The target was a coiled coil domain-containing protein from Desulfosarcina.

Target sequence: MSKRDLFVENLKRKLDGWNAELDRLEAKADAIDAQSRERYRTTVQEVKEQVQQLENKYLVLKNSTADAWQDLKSGFELAWQDFEAGAKAALKKVTGNKY

Starting binder sequence: SEEEEEERRRRRRLRIDVEFLLIRLNSLITQLEALDPDDEEDKEEMERLHKRIDDVMARIDALIEKLKGDPEAVVLERRYEKLKKRYYRSKAKN

All structures were modelled, and every effect on binding described here was computed rather than measured.

The first mutant, F20M with Q31K, was far less likely to bind than the starting design, by the model. In the binder's first helix, F20 had packed against target K57, G75, F76 and A79, and Q31 against target G86. The mutant could not be placed on the target with confidence, so neither replacement could be singled out. The starting design remained the reference, the best design so far.

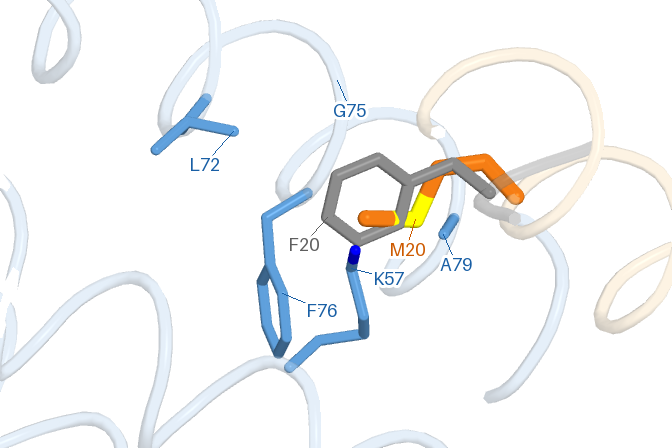
F20M beside target K57, L72, G75, F76 and A79, with the old side chain gray, the new one orange and target residues blue. Throughout, dashed lines are the polar contacts of just the one model drawn; a bond that most other predictions lack is treated as absent in the text.

E81R and K93A, in the binder's third helix, were predicted to be harmless. Neither position held a steady contact with the target before or after. Binder I23 left target A79 and binder R52 lost its salt bridge to target D82, at no apparent cost. The reference was unchanged.

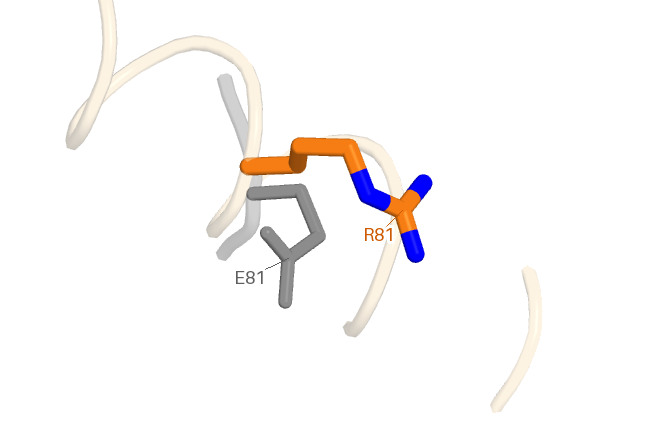
Binder replacement E81R, with no target residue near enough to show.

R13N left predicted binding about where it was, and was not kept. The arginine, in the first helix, had formed a salt bridge with target D71, which the shorter, neutral asparagine only grazed. This charge pair seemed to contribute little, as is common where water competes for both partners.

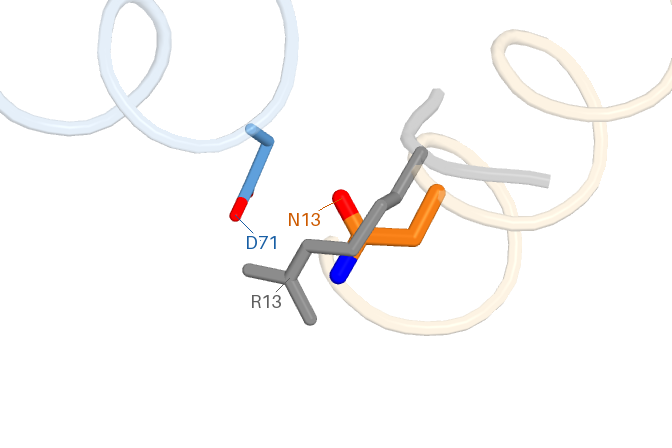
R13N with target D71.

With R86M, the binder was about as likely to bind as before, by the model. This third-helix arginine had packed and formed a salt bridge with target E46, whereas methionine scarcely reached it. New hydrogen bonds, from binder T30 to target E46 and binder R79 to target Q53, may have compensated. The reference stood.

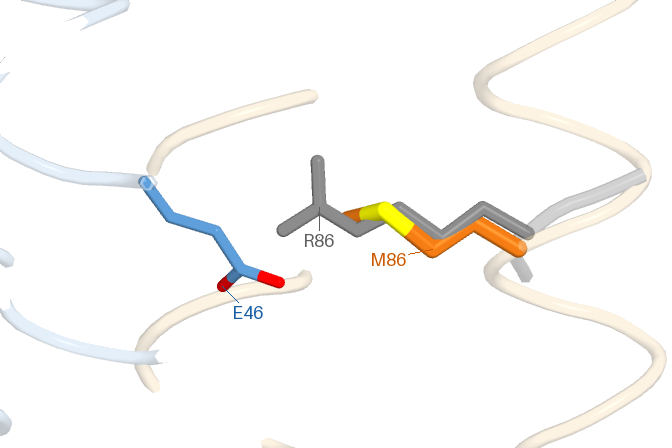
R86M with target E46.

The mutant carrying D17L and F20L was expected to be a much stronger binder. D17 had made no steady contact, but leucine there packed against target L72, offering a hydrophobic partner in place of a charge. L20 kept the phenylalanine's neighbours, target K57, G75, F76 and A79.

The binder also shifted, bringing its R13, I16 and R24 against target A68, V60 and L78 respectively. It gave up contacts with target Q50, and its E33 no longer sat near the like-charged target E46. Better hydrophobic packing plausibly explained the gain, though the replacements' shares could not be separated. This mutant became the reference.

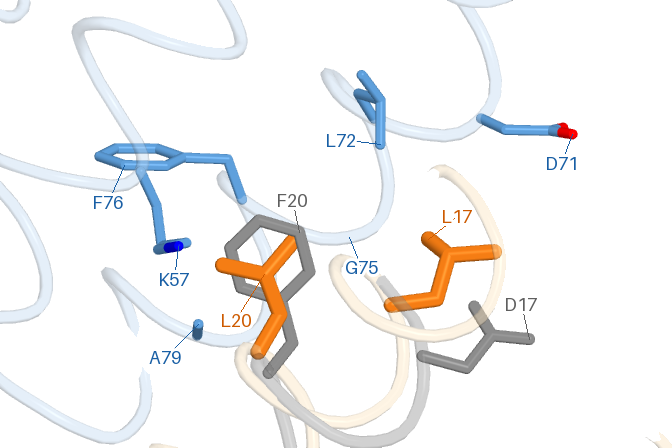
F20L and D17L among target K57, D71, L72, G75, F76 and A79.

Together, I16L and R52K were predicted to impair binding, and both were dropped. L16 still packed on target V60 and L72, and K52, in the binder's second helix, still formed a salt bridge with target D82. The contacts therefore did not explain the loss.

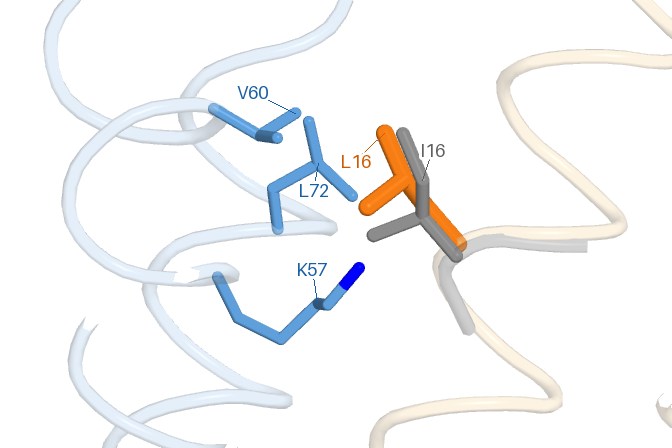
I16L with target K57, V60 and L72.

R13V was predicted to be harmless, leaving the reference in place. The arginine had by now formed salt bridges with target D67 and D71 and packed on A68, while valine only brushed A68 and L72. Again, the positive charge looked dispensable.

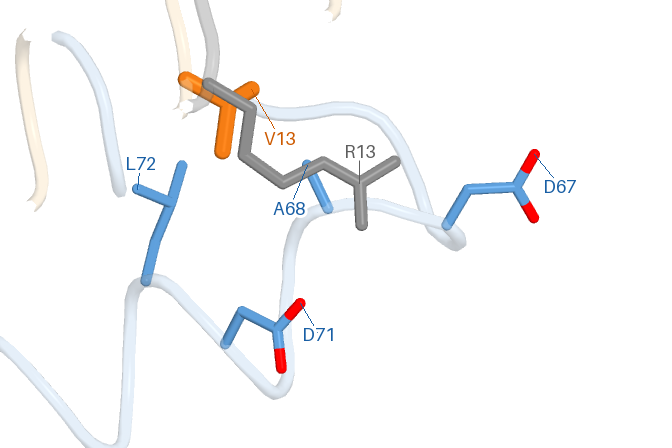
R13V near target D67, A68, D71 and L72.

L20Y with I23L made the design far less likely to bind, by the model. Tyrosine lay against target L72 and G75, abandoning K57, F76 and A79. L23 kept target Q53 but lost L54 and A79, and binder L17 came off target L72. The larger, hydroxyl-bearing ring may have fitted poorly, or leucine may have been the wrong shape at 23. Neither was retained.

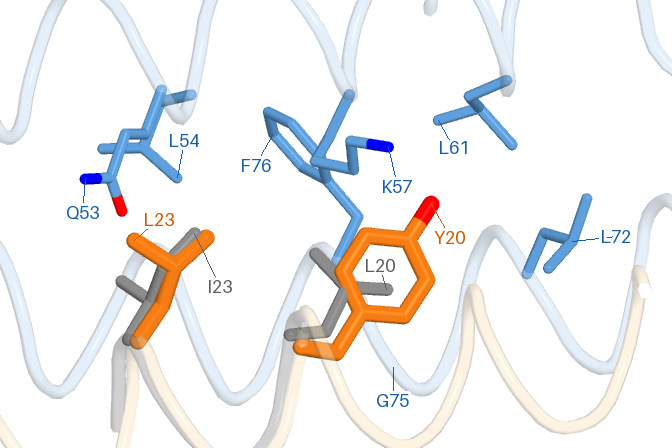
L20Y and I23L with target Q53, L54, K57, L72, G75 and F76.

A much weaker binder was expected from E19N with L20M. The neutral N19 still touched target K57 but could not keep the salt bridge, and M20 moved out of leucine's site to target L78 and A79. As the binder shifted, its I16 left target V60 and its L17 left target L72. New salt bridges from binder R12 to target D67 and D71 apparently could not make up for this, and the reference stayed.

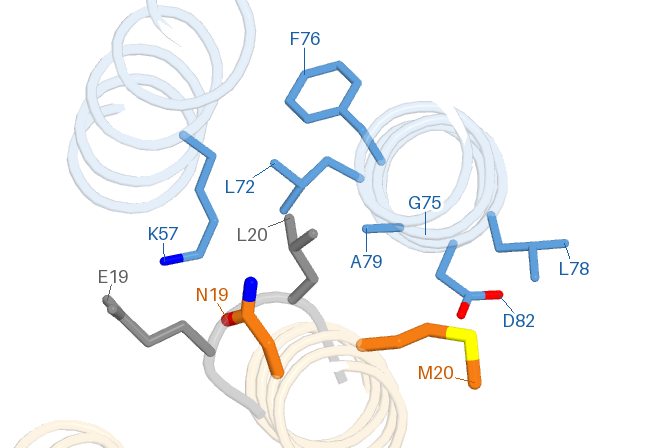
L20M and E19N with target K57, L72, G75, F76, L78 and A79.

R12F was predicted to improve binding. The arginine had no steady partner in the reference, whereas phenylalanine packed against target V60, and binder I16 gained a contact with target K57. The ring probably extended the hydrophobic patch by another turn of the first helix. With this replacement added to D17L and F20L, the mutant became the reference.

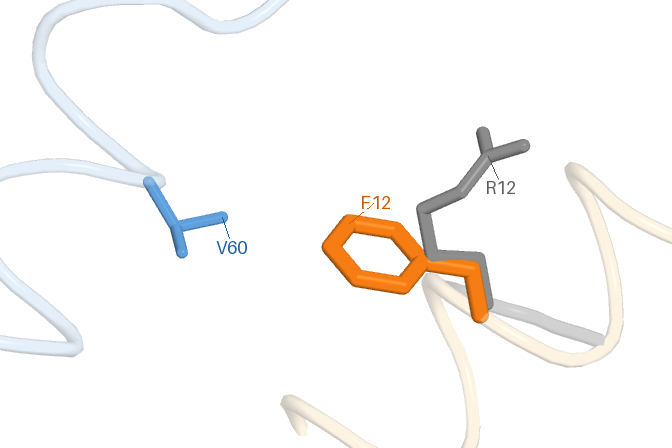
R12F with target V60.

The pairing of I16L and L20I was predicted to be very harmful, and was discarded. L16 kept the same target partners, K57, V60 and L72, but I20 held only G75, losing K57, F76 and A79. Isoleucine branches closer to the backbone than leucine and may have been unable to fill the site. I16L had also appeared in an earlier unfavorable mutant, so it could have shared the blame.

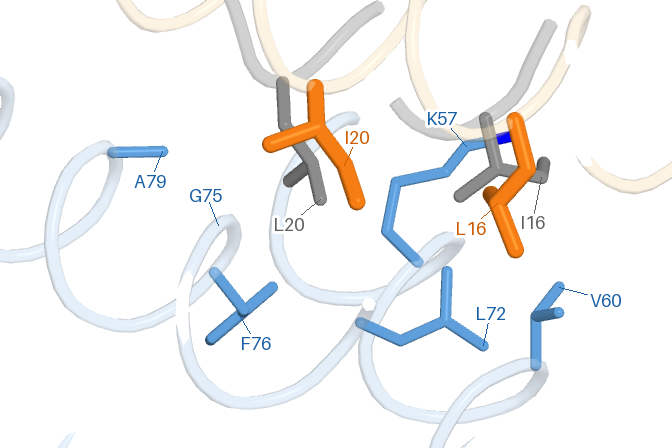
L20I and I16L with target K57, V60, L72, G75, F76 and A79.

F12I and R13A were predicted to impair binding severely, so the reference held. I12 lost the contact with target V60, and A13 traded packing on target A68 for a faint touch of A68 and L72. Since position 13 had tolerated shorter side chains, the loss of the ring at 12 was the likelier cause, although no mutant isolated it.

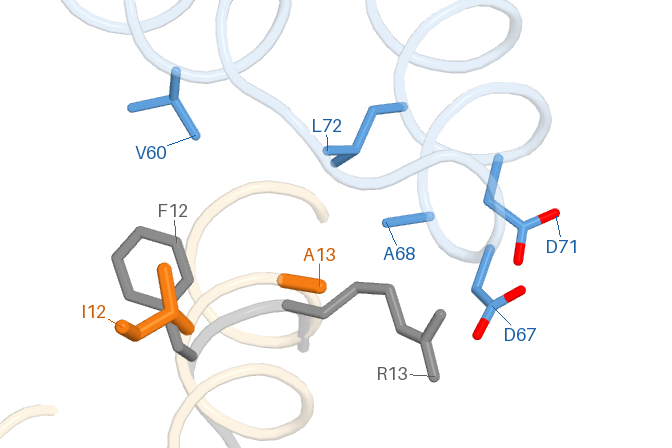
R13A and F12I near target V60, D67, A68, D71 and L72.

Combining R13V with H50N made no real difference to predicted binding, and neither was adopted. Valine again only skimmed target A68 and L72, where arginine had packed on A68. Position 50, in the binder's second helix, had no steady target contact with either side chain.

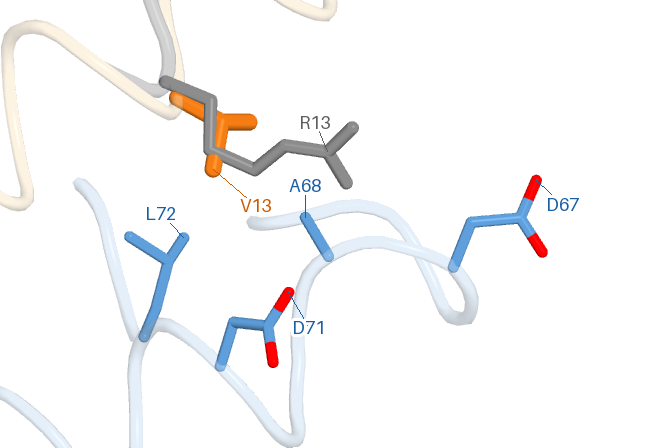
R13V beside target D67, A68, D71 and L72.

E77V was predicted to be harmless and did not displace the reference. Neither glutamate nor valine at this third-helix position engaged the target steadily, so removing the charge had little to disturb at the interface.

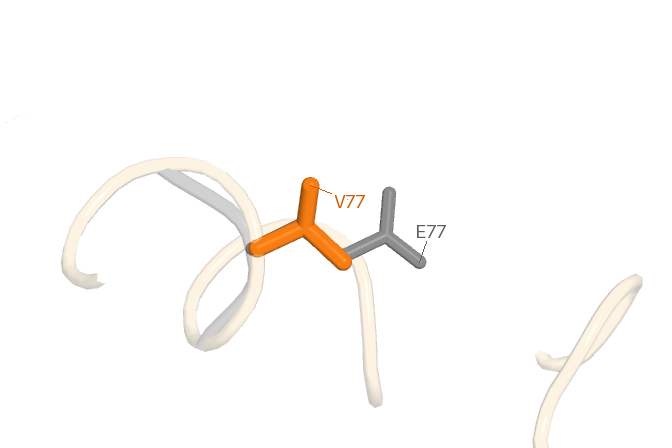
Binder replacement E77V, with no target residue close enough to draw.

By the model, R24M left the binder far less likely to bind. This first-helix arginine had packed along target L78, A79 and D82 and formed a salt bridge with D82. Methionine kept only A79, and binder S27 and L28 also came away from target D82. Arginine seemed to serve twice, its long stem packing and its charged tip anchoring the helix. The reference kept R24.

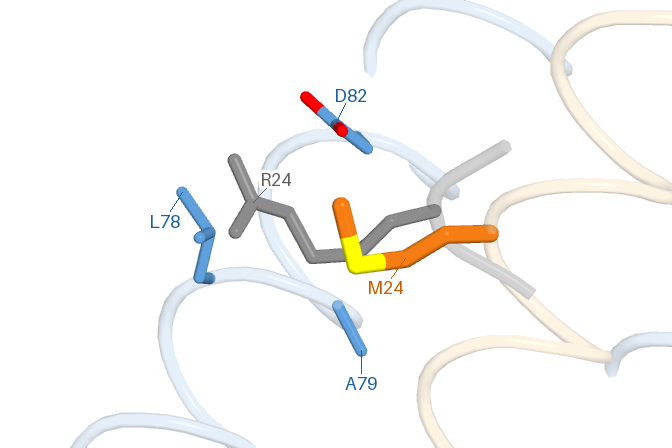
R24M with target L78, A79 and D82.

The mutant with E19D and S27T was expected to be a much weaker binder and was set aside. The shorter D19 preserved the salt bridge to target K57. T27 left the serine's partner, target D82, to hydrogen-bond with Q50 and pack on G86. Meanwhile binder R13, I16 and R24 lost target A68, K57 and L78 respectively. Either a shorter reach at 19 or extra bulk at 27 might have unsettled the helix.

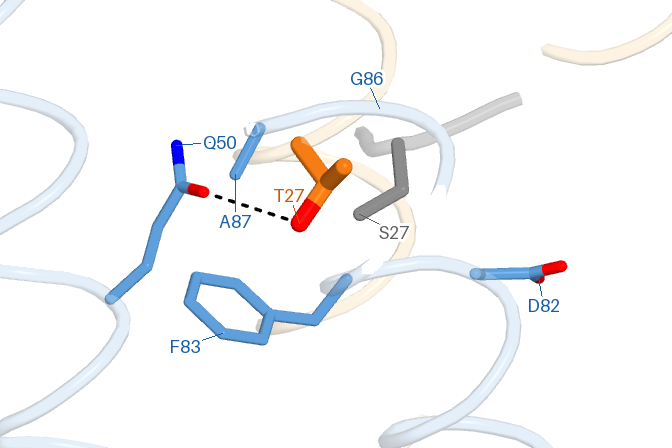
S27T with target Q50, D82, F83, G86 and A87.

I16E with L20G was predicted to be very harmful. E16 formed a salt bridge with target K57 and kept L72 but lost V60, while G20, lacking a side chain, had no steady contact. The binder shifted, its F12 moving from target V60 to L72 and its L17 leaving L72. A new charge pair appeared to be a poor exchange for hydrophobic packing, and the reference was retained.

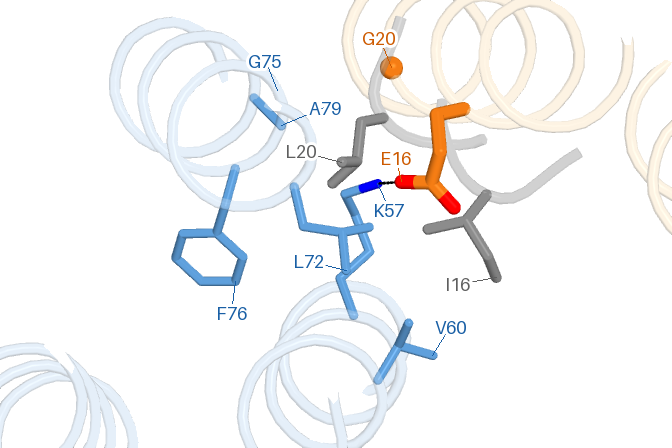
I16E and L20G with target K57, V60, L72, G75, F76 and A79.

R13V and S27G together were predicted to improve binding. V13 again lay only lightly against target A68 and L72. Where serine had packed on target D82, glycine just grazed D82, F83 and G86. Binder N26 and A34 gained target Q50 and A89 respectively, while binder Q31 left target G86. Because R13V alone had been neutral in an earlier reference, S27G was the likelier contributor, perhaps by letting the helices settle closer. This mutant became the reference.

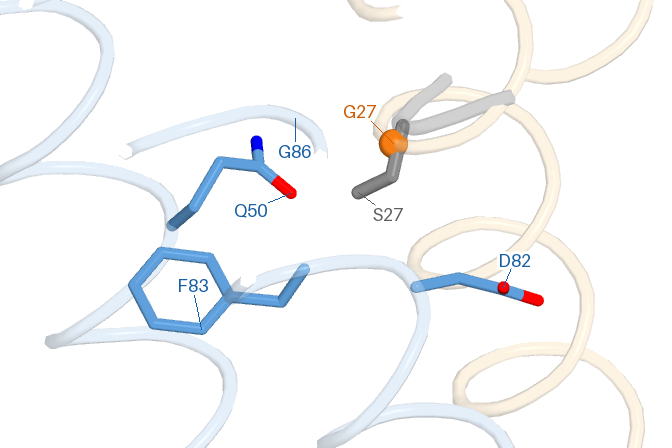
S27G with target Q50, D82, F83 and G86.

That mutant was the best design overall, carrying R12F, R13V, D17L, F20L and S27G. It had a confidently modelled interface and was expected to be a much stronger binder than the starting design.

Final binder sequence: SEEEEEERRRRFVLRILVELLLIRLNGLITQLEALDPDDEEDKEEMERLHKRIDDVMARIDALIEKLKGDPEAVVLERRYEKLKKRYYRSKAKN

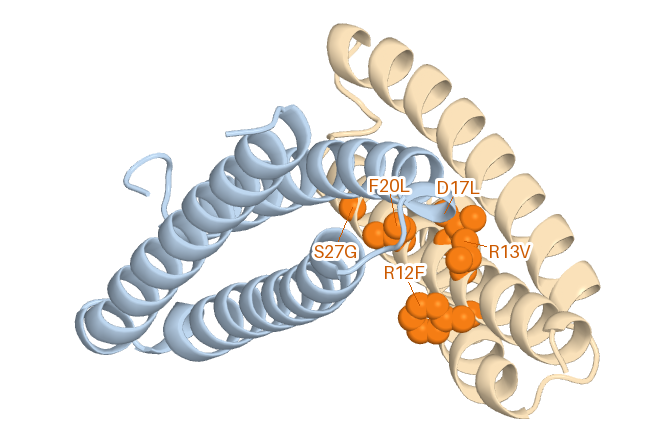
The whole final complex, with the target pale blue, the binder pale orange and side chains that differ from the start as orange spheres.

For this target, the predictions favored a hydrophobic stripe along the binder's first helix: an aromatic F12 on target V60, I16 across K57, V60 and L72, L17 on L72, and I23 against Q53, L54 and A79. At its centre, leucine at binder position 20 fitted among target K57, G75, F76 and A79. Phenylalanine had also occupied that site, but every mutant with methionine, tyrosine, isoleucine or glycine there fared far worse, though each carried a second replacement.

Beside the stripe, the predictions favored arginine at binder position 24, reaching target D82, and keeping binder E19 opposite target K57, a preference never tested alone. Binder position 27 seemed to want the smallest possible side chain, while the charges at binder positions 13, 77 and 86 were dispensable. The changes to avoid, by the model, were removing R24, adding bulk at 27, and trading well-fitted hydrophobic side chains for new salt bridges.